Scientist: The target is a DUF3811 domain-containing protein from Photobacterium, possibly just one domain of it.

Target sequence: MEKTLDFTPDEILEILQKAHQEKGSRLSKKEKSQAIKAARIKTLAIEKAFDDRKKARIALDKKKMIQREKAEKGQAFSWSSSVNRPVR

Starting nanobody, numbered sequentially along its chain: QVQLVESGGGLVQPGGRLRLSCAASGFIGVIQLWQWYRQSPGTERELVAAISRLLGTQDYGDSVKGRFTISRDNAKTTVYLEMNSLKPEDTATYYCSAKTLEGDYWGRGTQVTVSS

Colleague: Every structure and binding outcome here is a computational prediction, not a measurement.

Scientist: Would G29R/Q32S/L55R disrupt binding to the target?

Colleague: No, it's predicted to enhance binding, so this candidate becomes the reference. In CDR2, L55 lies against the target's L44 and E47; arginine keeps the E47 contact and adds a salt bridge to D51, plausibly suiting that acidic stretch of helix. In CDR1, S32 gives up glutamine's hydrogen bond to target T43, while R29 only grazes the target. The three mutations share the credit.

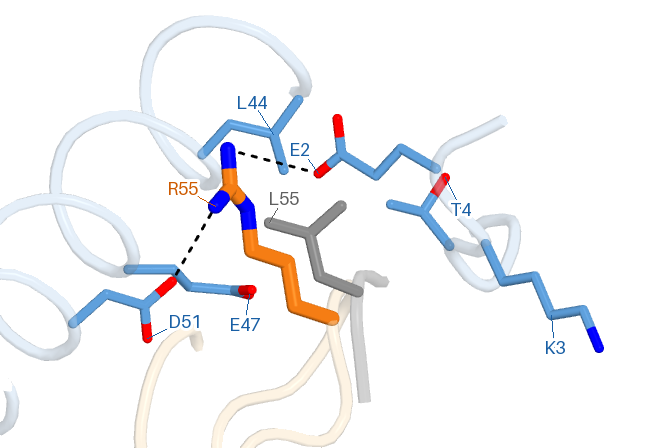
L55R near target L44, E47 and D51, with the old side chain gray, the new one orange and target residues blue. These views use one predicted model apiece and draw its polar contacts as dashes; the discussion ignores those that don't recur across predictions.

Scientist: Is the R29P/S52T/L54R variant worth pursuing for binding?

Colleague: No, it's predicted to bind worse. The binder's L54, in CDR2, nestles among target F7, R40, T43 and L44 and makes a backbone hydrogen bond with L5. Arginine gains a salt bridge to target E2 but loses most of that, probably a poor trade. Contacts at binder positions 29 and 52 change little.

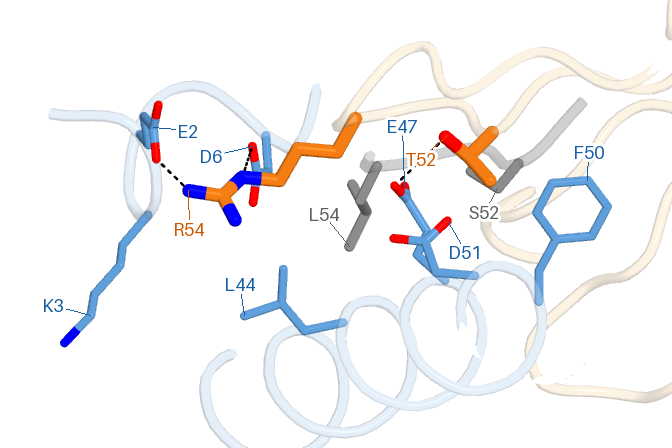
L54R and S52T with target E2, D6, L44, E47 and F50.

Scientist: F27H/V30N/R55Y: keep or toss, binding-wise?

Colleague: Toss; predicted binding worsens sharply, and the binder can't be placed reliably. The reference's V30, in CDR1, touches target F7, E11 and I15, a partly greasy patch that may not suit asparagine. Tyrosine also lacks R55's charge, and histidine replaces the F27 ring beside target E14. Any of these could be responsible.

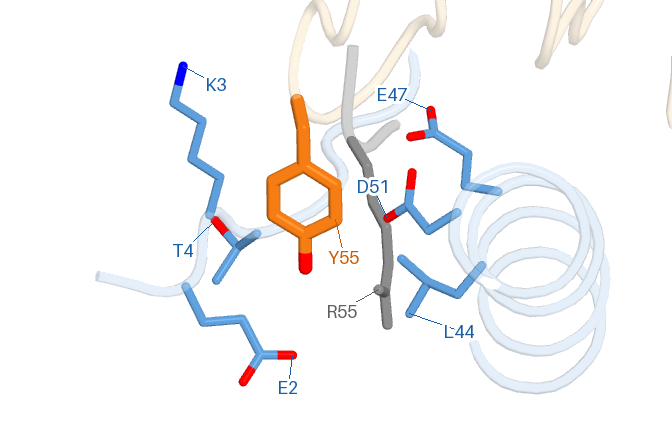
R55Y beside target L44, E47 and D51.

Scientist: Does L54W/T57K represent an improvement in binding?

Colleague: No, the prediction is a regression. Tryptophan keeps leucine's neighbors but not the backbone bond to target L5. Further along CDR2, K57 trades threonine's contact with target F50 for a salt bridge to D51, while the binder's R55 loses its own. The two positive side chains may be competing for one aspartate.

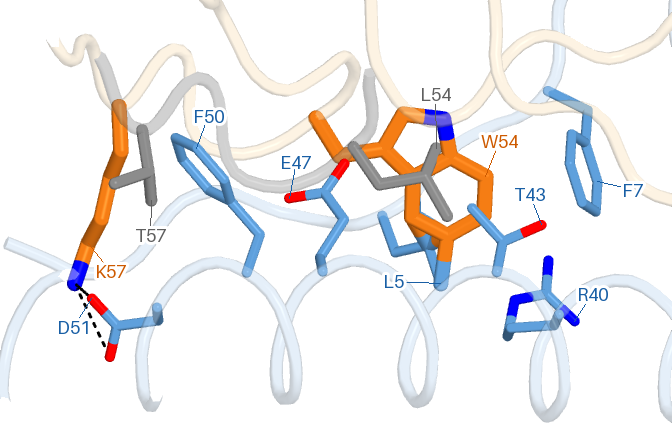
L54W and T57K with target L5, F7, F50 and D51.

Scientist: Might I28E/D59G make this a weaker binder?

Colleague: Yes, weaker in the model. Glycine removes D59's salt bridge to target R57 and its contact with F50, and the binder's T57 lets go of F50 and D51. In CDR1, E28 puts a negative charge near target E14, which may also hurt.

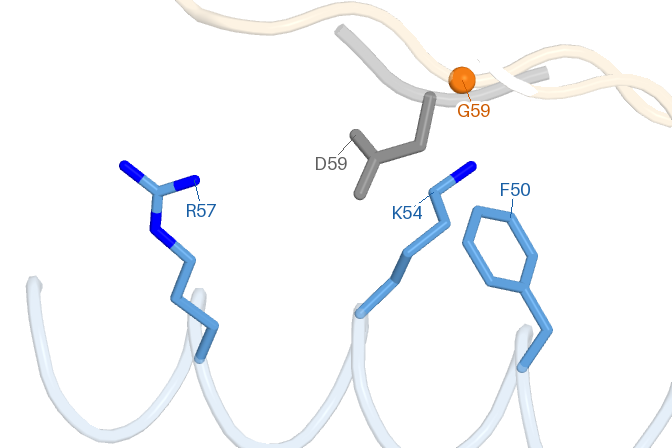
D59G near target F50, K54 and R57.

Scientist: Would A50R/L54F disrupt binding?

Colleague: Yes, predicted binding is badly disrupted. The binder's A50, in CDR2, rests against target F50; arginine keeps that contact and adds a hydrogen bond to its backbone, but may be too bulky there. Phenylalanine at 54 still touches many target residues, yet loses R40 and the backbone bond to L5.

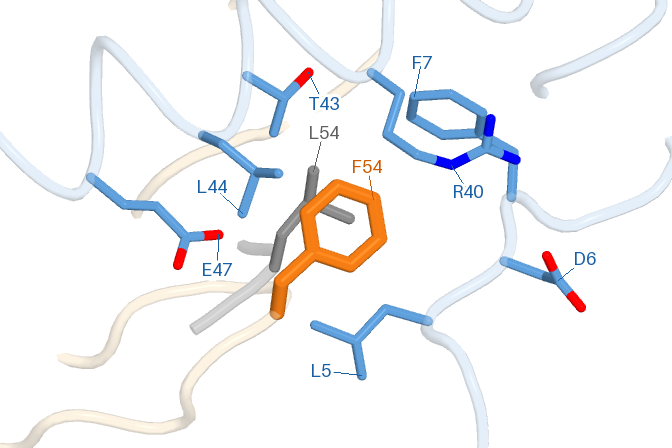
L54F among target L5, F7, R40, T43 and L44.

Scientist: Is L54A/R55K worth pursuing?

Colleague: No, it's expected to bind worse. Lysine preserves the salt bridge to target D51, but alanine keeps only the backbone bond to E47. Emptying the space leucine fills is the likelier cost.

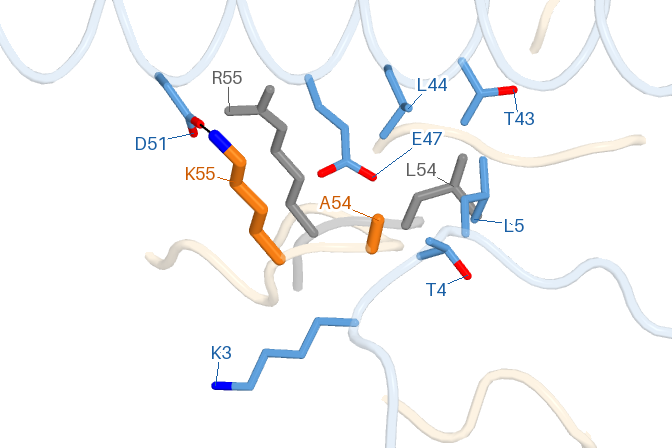
L54A and R55K with target L5, T43, L44, E47 and D51.

Scientist: F27Y/I28A/T57A: keep or toss?

Colleague: Toss; modelled binding worsens. In CDR1, Y27 meets target E14 as phenylalanine does, and A28 gains a backbone bond to it. Alanine at 57, however, loses threonine's hydrogen bond to target D51 and only brushes F50. That may matter, since nothing nearby visibly compensates.

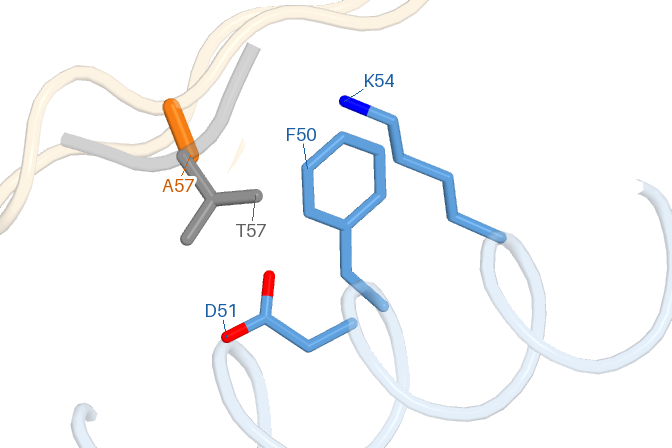
T57A beside target F50, D51 and K54.

Scientist: Does I28T/S52Q improve binding?

Colleague: Yes, a predicted improvement, and this becomes the reference. Threonine hydrogen-bonds to target E14, which isoleucine hardly reaches. In CDR2, S52 hydrogen-bonds to target E47, whereas the longer glutamine lies along E47 and bonds to D51, as the binder's T57 releases it. The binder's framework L47 also meets target F50, and S32 gains a bond to T43. Neutral hydrogen-bond donors seem to suit these acids, though neither mutation is tested alone.

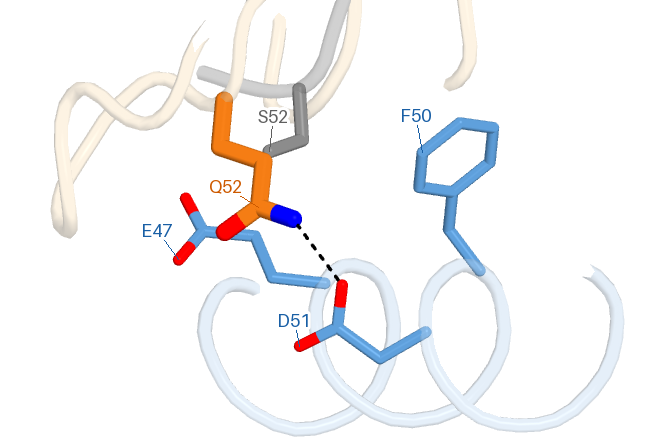
S52Q with target E47, F50 and D51.

Scientist: I wonder whether F27H/Q52S/E102D weakens binding.

Colleague: Yes, it's predicted to be much weaker. Serine returns to target E47, giving up the D51 bond, and the framework contact with F50 disappears. In CDR3, D102 keeps the salt bridge to target K18. Histidine 27 appears in an earlier poor candidate too, but its faint contact with target E14 explains little.

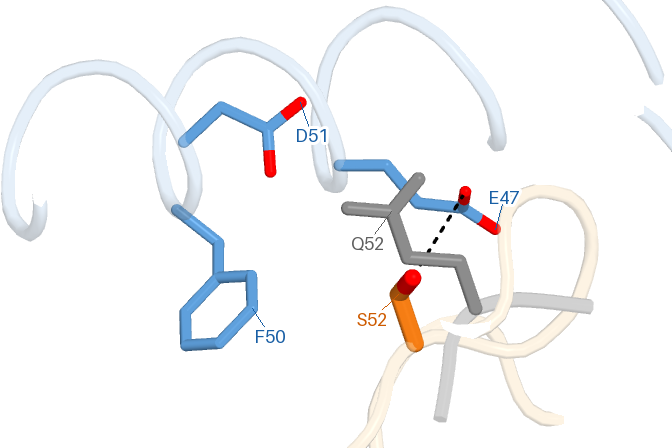
Q52S with target E47, F50 and D51.

Scientist: Would R53E/L54F disrupt binding?

Colleague: Yes, severely in the prediction, and the binder shifts position. Its R53, in CDR2, forms a salt bridge with target E11, a hydrogen bond to D6's backbone, and a bond from its own backbone to E47. Glutamate loses all three, presumably repelled by those acids. F54 again lacks the bond to target L5.

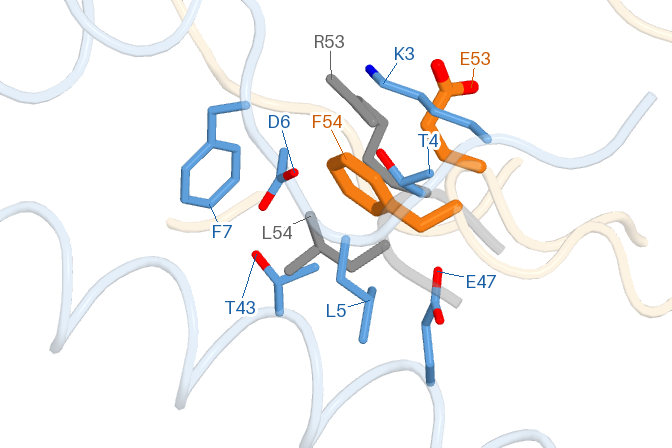
L54F and R53E with target L5, D6, F7 and E47.

Scientist: Is T28W/R53Y worth pursuing?

Colleague: No, computed binding is worse. Tyrosine leans on target F7 and hydrogen-bonds to E11, but loses the salt bridge and the D6 bond. Tryptophan touches target E14 without threonine's hydrogen bond. Aromatic bulk seems a poor substitute for those polar interactions.

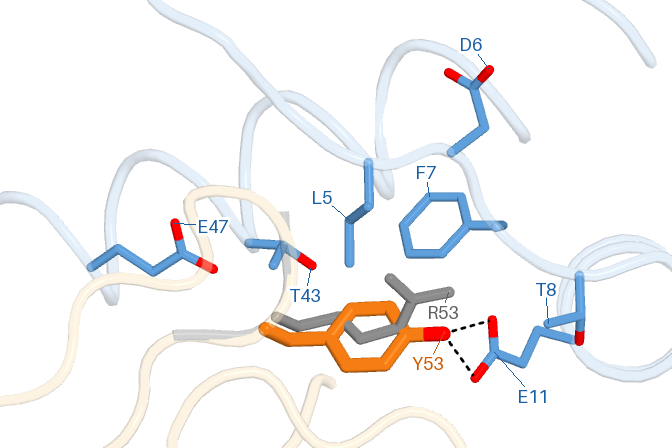
R53Y near target D6, F7, E11 and E47.

Scientist: Q52R/L54V/T100W: keep or toss?

Colleague: Toss; predicted binding falls steeply, with the binder sitting differently. R52 makes salt bridges to target E47 and D51, and W100 in CDR3 reaches K18. But the shorter V54 touches only E47, and the binder's R53 loses its backbone bond there. The new charge pairs apparently can't offset the losses.

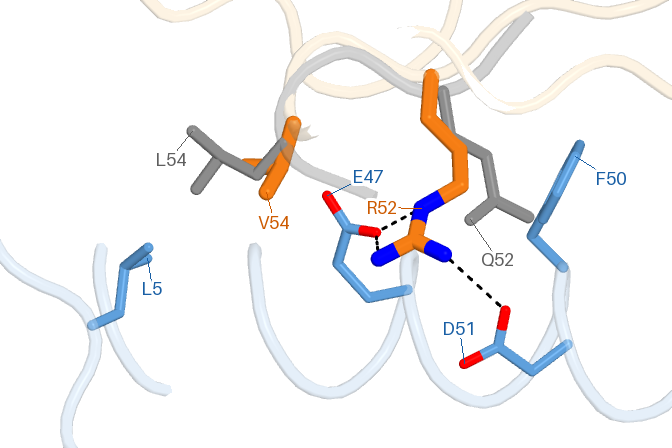
L54V and Q52R with target L5, E47, F50 and D51, the old binder laid onto the new pose.

Scientist: Is S32W/R55K/Q58N an improvement?

Colleague: No, a large predicted regression. Tryptophan leaves target T43 and spreads across I46, E47 and F50, while the binder's L47 and K99 lose their contacts with F50 and I46, which suggests crowding. K55 keeps the bridge to target D51 but drops L44. CDR2 position 58 has no consistent contact either way.

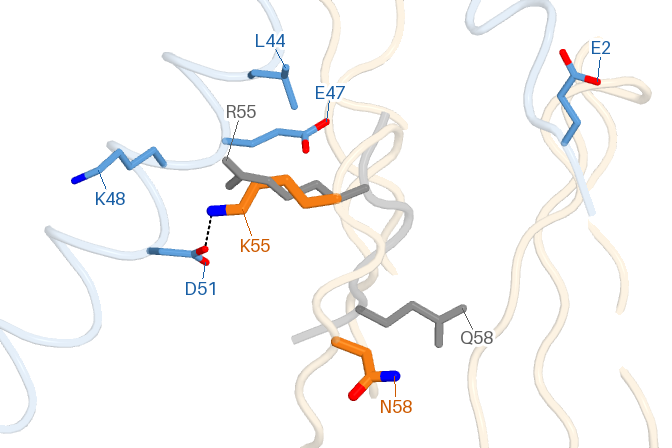
R55K and Q58N with target L44, E47 and D51.

Scientist: Could you tell me if R53D/D59N makes a weaker binder?

Colleague: Yes, far weaker by prediction, with no dependable binding arrangement. Aspartate would bring a negative charge toward target E11 and E47, echoing R53E. Asparagine also removes the charge behind D59's salt bridge, which in this reference goes to target K54.

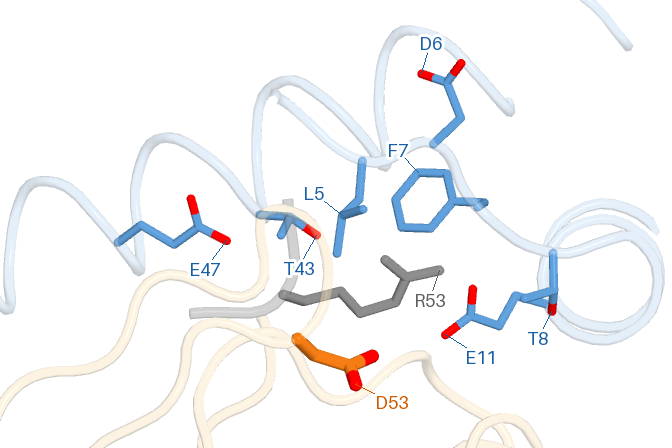
R53D near target D6, E11 and E47, the variant laid onto the earlier design's pose.

Scientist: Would S32A/E102S disrupt binding?

Colleague: No, predicted binding looks undisturbed, and the reference stays. Alanine still fits against target T43 and I46 without serine's hydrogen bond, and S102 gives up the salt bridge to K18. Both bonds appear dispensable, though a new contact between the binder's L101 and target T43 may compensate.

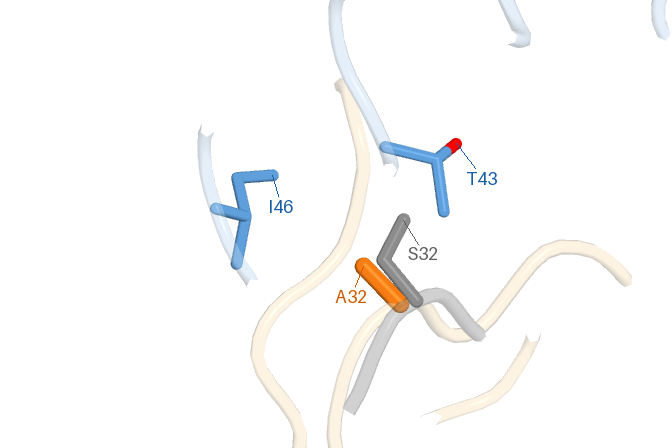
S32A against target T43 and I46.

Scientist: Is S32M/L54Q/R55A worth pursuing?

Colleague: No, it's predicted to bind much worse. Methionine keeps the contacts with target T43 and I46, minus the hydrogen bond. Polar Q54 retains only E47, and A55 loses the D51 salt bridge and nearly everything else. Weakening two adjacent CDR2 contacts probably loosens the loop's grip.

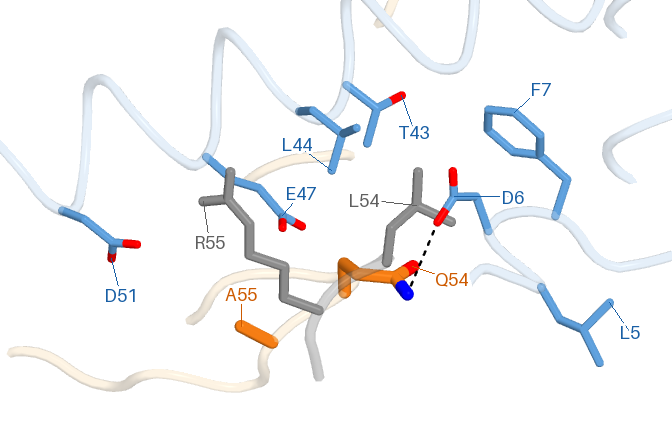
L54Q and R55A with target L5, F7, L44, E47 and D51.

Scientist: T28N/R55G/L101I: keep or toss?

Colleague: Toss; modelled binding worsens. N28 misses the hydrogen bond to target E14, and G55 keeps just the backbone bond to E47. In CDR3, I101 still touches target A39 and K42 but loses the backbone bond to K42. Each gives something up, so the blame can't be separated.

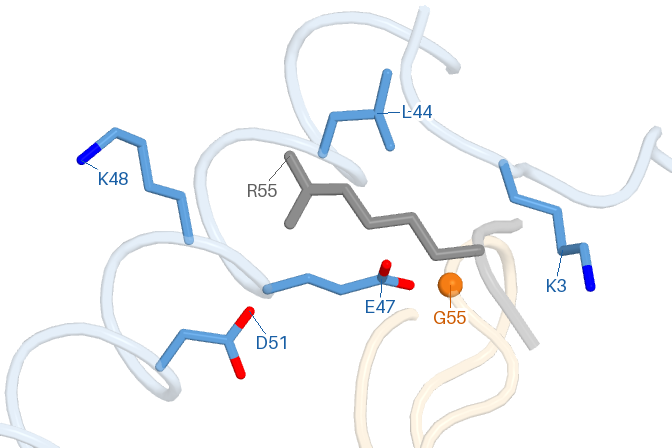
R55G near target L44, E47 and D51.

Scientist: Which design comes out best overall?

Colleague: The one carrying I28T/G29R/Q32S/S52Q/L55R. It's predicted to bind far better than the start, with moderate confidence in the interface.

Final sequence: QVQLVESGGGLVQPGGRLRLSCAASGFTRVISLWQWYRQSPGTERELVAAIQRLRGTQDYGDSVKGRFTISRDNAKTTVYLEMNSLKPEDTATYYCSAKTLEGDYWGRGTQVTVSS

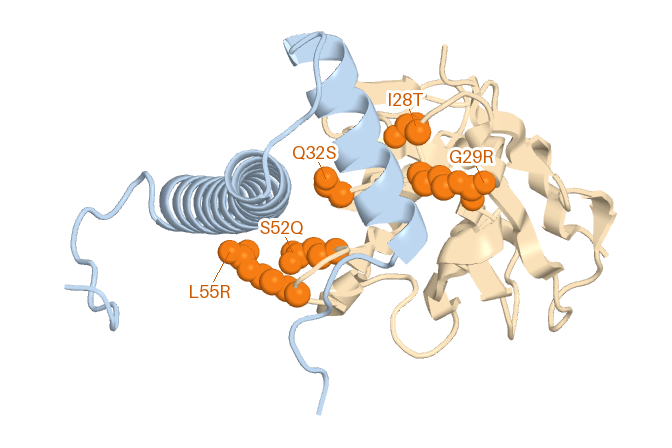
The final complex, with the target pale blue, the binder pale orange and side chains that differ from the start as orange spheres.

Scientist: So what does this target want from a binder?

Colleague: The predictions favor a CDR2 that matches both its acids and its greasy patches. That means arginine at binder position 53 for target E11 and D6, leucine at 54 among F7, T43 and L44, and arginine at 55 with glutamine at 52 for E47 and D51. In CDR1, they favor threonine at 28 for target E14, valine at 30 against F7 and I15, and a small residue at 32. The binder's L33, L47 and A50 cover target F50, D59 pairs with K54, and L101 meets A39 and K42, while the charge at 102 looks optional.

They disfavor acids at binder position 53, bulk at 32 or 50, histidine at 27 and stripping the side chain from 55. Every candidate replacing L54 fares worse, whether the newcomer is larger, smaller or polar. Because the mutations come in groups, these preferences are inferences, strongest where the same pattern recurs.